The target is valyl-tRNA synthetase from Alphaproteobacteria.

Target sequence: MDVTPLVPEGVQIIHGYGDGAFRIAQIVHHGPVLVMPEMTIPWAVEAGNALDPVDLATLEPILSAGSRFDILLIGTGSKQVFVPPAVRQAIRDRGPVAEMMDTGAACRTFNVLLAEGRRVAAALLPVG

Starting minibinder: DDSDFERPRGYLPRHRVLEEGPDVTRLEFVARSERAAGHLIAMLADDPDLFDFLDVRRDGDTIYIIADYRPPR

The predicted pose of the binder on its target:
Amino acid sequence: MDVTPLVPEGVQIIHGYGDGAFRIAQIVHHGPVLVMPEMTIPWAVEAGNALDPVDLATLEPILSAGSRFDILLIGTGSKQVFVPPAVRQAIRDRGPVAEMMDTGAACRTFNVLLAEGRRVAAALLPVG
Amino acid sequence: DDSDFERPRGYLPRHRVLEEGPDVTRLEFVARSERAAGHLIAMLADDPDLFDFLDVRRDGDTIYIIADYRPPR
């Protein structure tokens, strides 16, 4: 049975990742992204990530709606992303619990949690 | 072109096993909103070598989605 007609337009499921990009809701997004159930936008992290790769200010698009999310997945890409305890607590004070994992795992977990009706957002560094 | 993209596979949403066979397992997924059902259907449709969609059933605000699942080896 073909389920394509049953899929609503604009559903933010992550269909693929690699080569510095993500395929989400039939759109290819290059570079880091912030993924929410209704929309995906660029994540304004600095190239190189030598100084402060996860900065609360760059997460503000998610955190300004913070009480709408229980979980923020942070996909660490091909580089180690360090999230200091103070930053993790600051995220939790805005609502969601931050969960860090490699980007592939974050994509899989995001899709599963959305399908379960969980209130999840994701901040993803690309791979490749 | 998806040839260079990896698919986010491996984990299943919460489900109930309705029937288990040697190659295929029939699963029931539960969605508590149309949005969750949409995400679930999209996930199943994105992976047609793992899932065959069979049916959608409604009971009040609860949506049941039935699919046959072929786990990767």

All structures and changes in binding described here are computed predictions, not measurements.

## Mutant 1

What happens when the binder takes L12V in a loop and D46A in helix 1?

Prediction: The mutant ranks far worse than the start, and no reliable bound structure emerges. Originally, binder D46 hydrogen-bonds to target H15 and rests against it, while L12 only grazes target V112 and E116. Alanine cannot make that hydrogen bond, but either mutation could be responsible.

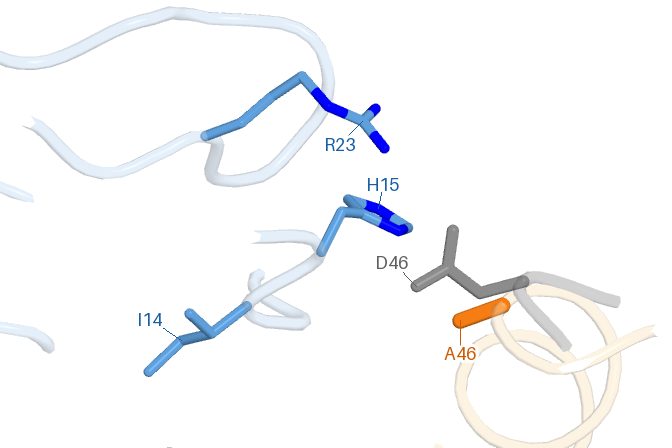
D46A overlaid on the earlier pose, with the old side chain gray, the new one orange and target I14, H15 and R23 blue. Only one of the repeated predictions is pictured each time, with dashes for its possible hydrogen bonds; the text goes by what most predictions agree on, which may be fewer bonds.

## Mutant 2

How does the starting design respond to the loop mutations R7I and R14L?

Prediction: Predicted binding is greatly reduced. Beforehand, binder R7 lightly brushes target H15 and Y17, and the backbone of R14 hydrogen-bonds to target E116. The mutant cannot be placed with confidence. Trading two charged side chains for greasy ones may disturb the loop, though their effects cannot be separated.

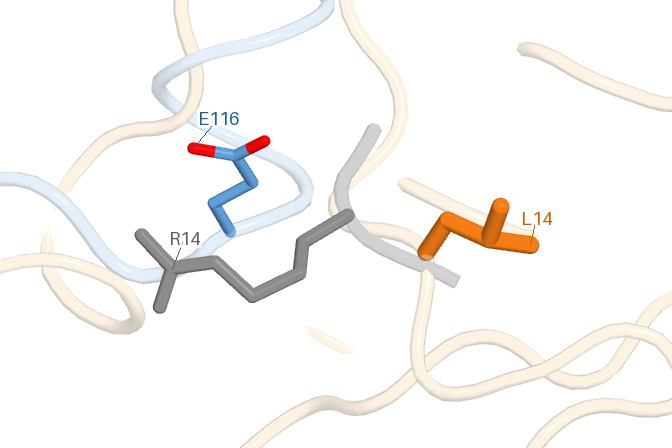
R14L superimposed on the earlier pose, beside target E116.

## Mutant 3

What follows from pairing Y11K in the loop with A42V in helix 1?

Prediction: The pair is predicted to destabilize the complex severely, leaving its arrangement uncertain. In the start, binder Y11 skims target R108, T109 and V112, and A42 sits against target V7 and I13. Valine may crowd that spot, or lysine may be repelled by target R108; neither is tested alone.

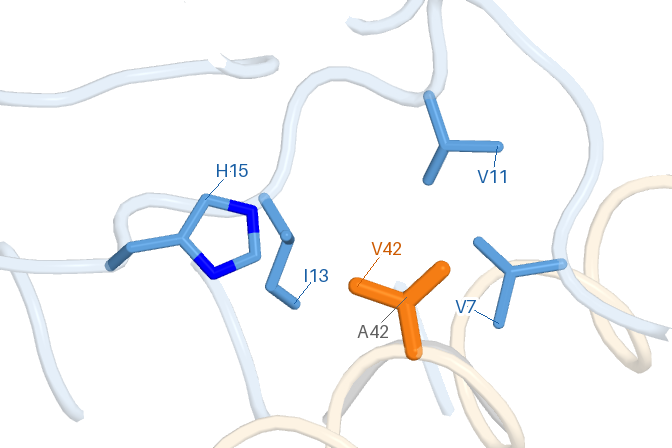
A42V laid onto the earlier pose, with target V7, V11, I13 and H15.

## Mutant 4

Does reversing a loop charge with E6R matter?

Prediction: Predicted binding is essentially unchanged, so the start remains the best design so far. Both glutamate and arginine lie against target Y17 and form a backbone-to-backbone hydrogen bond with it. Such a bond needs no particular side chain, which probably explains the tolerance.

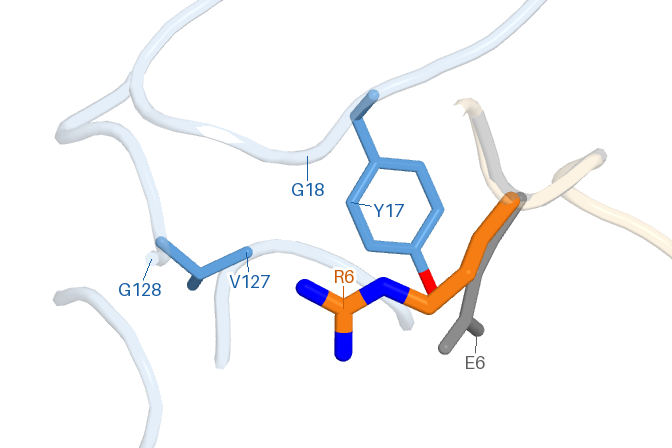
E6R with target Y17 and G18.

## Mutant 5

How do D4R in the loop and A31L in strand 2 fare together?

Prediction: This mutant ranks better and becomes the best design so far, with both mutations carried forward. Binder D4 sits near target D19, negative beside negative, whereas R4 forms a salt bridge with it. Binder A31 has no lasting contact, but the longer L31 reaches target E116. Binder P8 also gains contact with target H15. Turning repulsion into attraction is a plausible reason for the gain, although leucine's share is unknown.

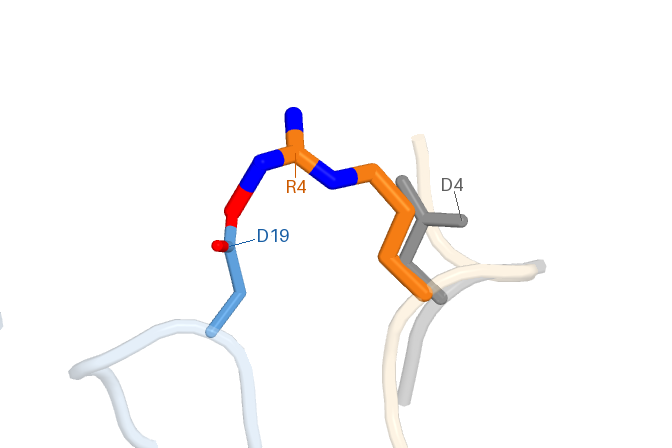
D4R beside target D19.

## Mutant 6

What does H39F in helix 1 do to the best design so far?

Prediction: The predicted effect is neutral, and H39 stays. The histidine leans on target V11 and L114 and hydrogen-bonds to the backbone of L114. Phenylalanine gives up that bond, keeps both neighbors and adds target P37. The extra nonpolar contact may offset the lost polar one.

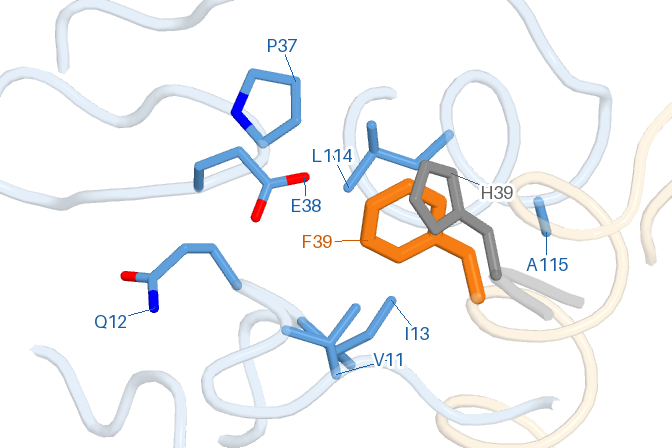
H39F among target residues including V11, P37 and L114.

## Mutant 7

How does E34M, also in helix 1, compare?

Prediction: It is predicted to weaken binding and is not kept. Neither glutamate nor methionine touches the target consistently here, so the contacts do not explain the result.

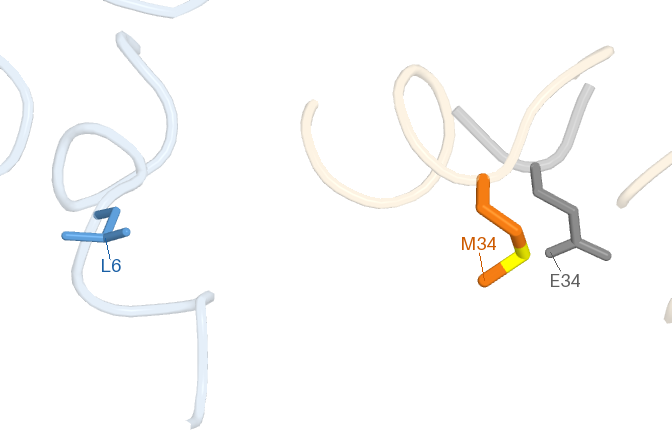
E34M with target L6.

## Mutant 8

What is the effect of F53I in strand 3?

Prediction: Predicted binding is greatly improved, and F53I joins the best design so far. Binder F53 contacts target M1 and V3 in the start but has no steady partner by this stage. I53 settles against target V3, and binder A42 regains contact with target I13. The smaller, branched side chain may fit this nonpolar patch more comfortably and help helix 1 seat itself.

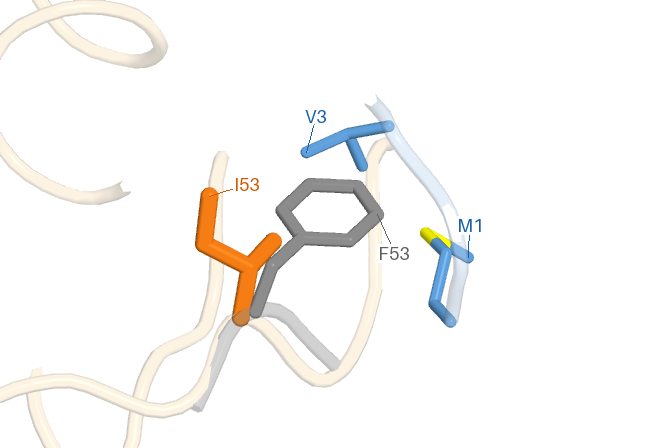
F53I near target M1 and V3.

## Mutant 9

Where does a mutant with D2E and R7H, both in the loop, rank?

Prediction: It ranks far worse, with no trustworthy placement on the target. In the best design so far, binder D2 forms a salt bridge with target R23, while R7 lies along target H15 and hydrogen-bonds to its backbone. Glutamate preserves the charge, whereas histidine lacks arginine's reach. That makes R7H the likelier cause, though this pair cannot establish it.

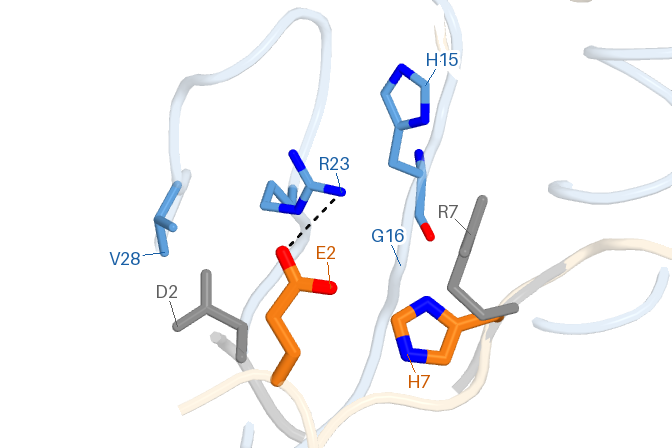
R7H and D2E with target H15, G16, R23 and V28.

## Mutant 10

What if the only mutation is R7Q?

Prediction: The predicted effect is strongly negative. Where binder R7 has close contact with target H15 and a hydrogen bond to its backbone, Q7 merely brushes target H15 and Y17. Binder P8, A42 and M43 also lose contact with target H15, I13 and A115, respectively. Arginine's length or charge may help hold both loop and helix in position.

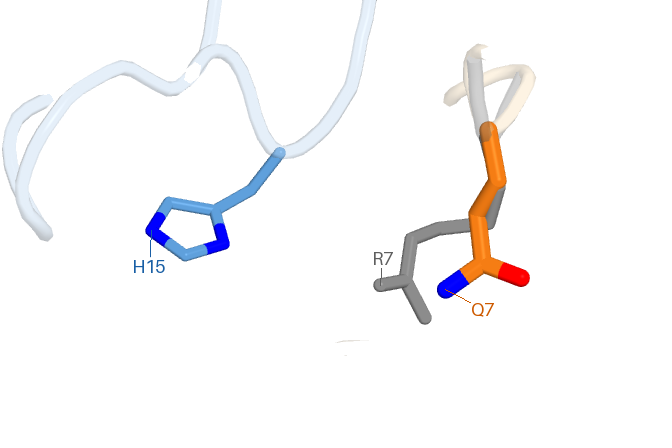
R7Q next to target H15.

## Mutant 11

How does shortening a helix 1 side chain with L40A turn out?

Prediction: L40A is predicted to strengthen binding and is carried into the best design so far. Alanine touches target A115, just as leucine does. Elsewhere, binder R14 and L31 come to rest against target E116, and binder M43 exchanges target V112 for I13, although binder H39 loses its hydrogen bond to target L114. Less bulk may let the helix sit more favorably.

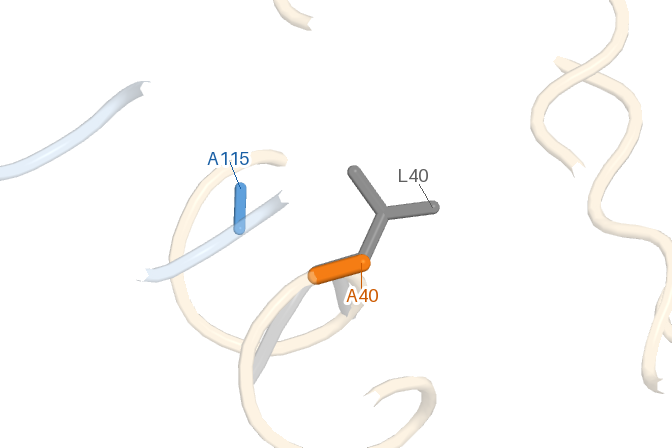
L40A beside target A115.

## Mutant 12

What comes of removing a loop charge with D2N?

Prediction: The mutant ranks about the same, and D2 is retained. Aspartate lies against target R23 in a salt bridge, while asparagine hardly reaches it. Binder R7 also loses its hydrogen bond to the backbone of target H15. Neither interaction appears essential, perhaps because water competes well for these polar groups.

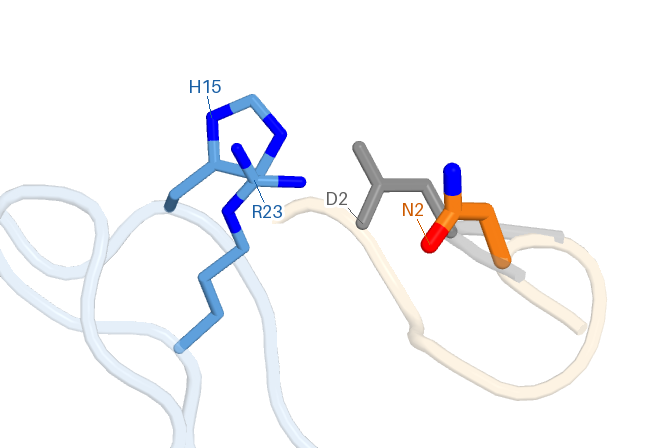
D2N with target H15 and R23.

## Mutant 13

How does the complex respond to D46Q in helix 1?

Prediction: The mutation is predicted to destabilize it. Like aspartate, glutamine contacts target I13 and H15 and hydrogen-bonds to H15. The differences lie nearby: binder R7 lets go of target H15, M43 shifts from target I13 back to V112, and binder P8 gains target I14 and Y17. The longer, neutral side chain may keep its own contacts at the expense of R7's.

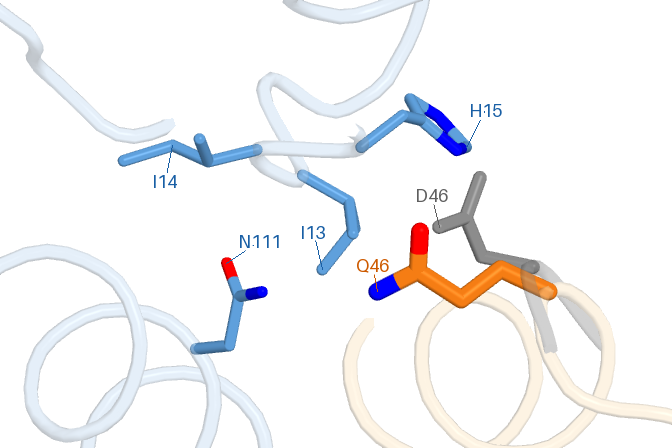
D46Q among target I13, I14, H15 and N111.

## Mutant 14

What does the loop mutation F5V do?

Prediction: Predicted binding is sharply reduced, and the mutant has no dependable bound pose. Binder F5 spreads over target G16, Y17, G18, A21, F22, R23 and V28. Glycines leave a strand's surface open to a flat ring, and valine is probably too small to cover it.

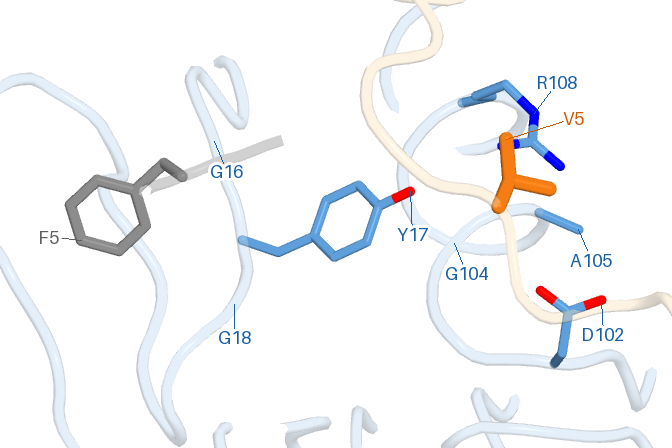
F5V overlaid on the earlier pose, with target residues including G16, Y17 and G18.

## Mutant 15

How does D2A, near the binder's N-terminus, fare?

Prediction: There is little predicted change, so D2 stays. Alanine cannot form the salt bridge and only skims target R23, and binder R7 again loses its hydrogen bond to target H15. As with D2N, R7 still rests on that histidine, suggesting that this packing matters more than the bond.

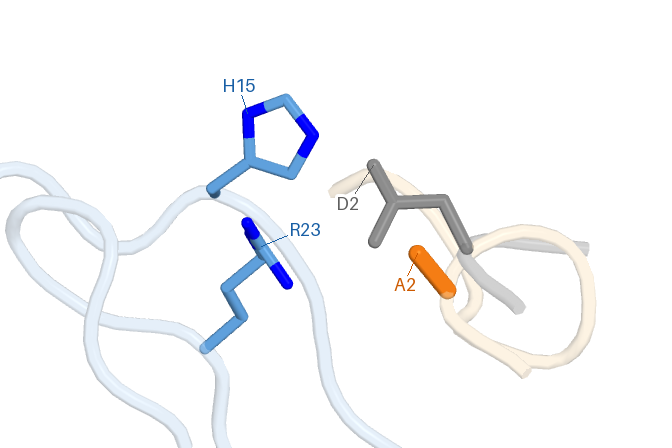
D2A with target H15 and R23.

## Mutant 16

What results from placing a ring in the loop with L12F?

Prediction: L12F is predicted to weaken binding considerably. Both side chains make only glancing contact with target V112 and E116, so direct contacts explain little. However, binder R7 loses both its packing and its hydrogen bond with target H15, and binder P13 leaves target V112. The ring may reshape the loop at a cost that new contacts, such as binder Y11 with target T109, do not repay.

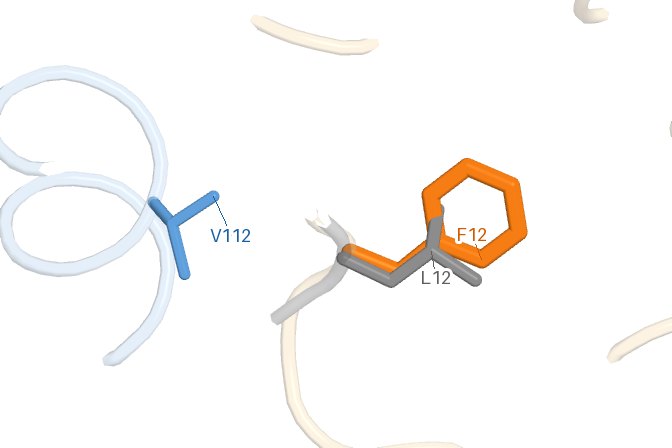
L12F beside target V112.

## What this target wants

The best design overall is mutant 11, which carries D4R, A31L, L40A and F53I. It ranks far better than the start, and its interface is predicted with confidence.

Final sequence: DDSRFERPRGYLPRHRVLEEGPDVTRLEFVLRSERAAGHAIAMLADDPDLFDILDVRRDGDTIYIIADYRPPR

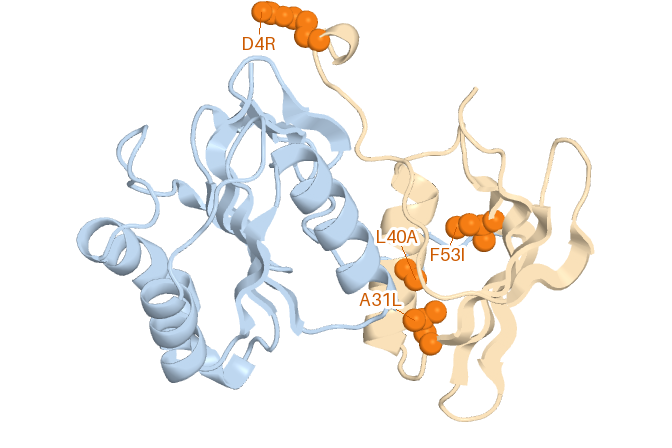
The final complex, with the target pale blue, the binder pale orange and the side chains that differ from the start as orange spheres.

In the binder's loop, the predictions favor an aromatic F5 over the target strand at G16 to G18, and a long R7 against target H15. They also favor R4 opposite target D19 together with strand residue L31 near target E116, a gain seen only as a pair. In helix 1, they favor a small A40 against target A115 and a short, acidic D46 at target H15. Between these, binder I41, A42 and M43 supply nonpolar contact with target V3, L6, V7, I13 and A115. Isoleucine is preferred to phenylalanine at binder position 53, although its contact with target V3 does not persist in the final model.

Binder positions 2, 6 and 39 tolerate the substitutions tried, even where a salt bridge or hydrogen bond disappears. The predictions argue against shrinking F5 or R7, lengthening D46, enlarging L12 or placing methionine at position 34. Binder Y11, R14 and A42 change only within unfavorable pairs, so their individual requirements remain open.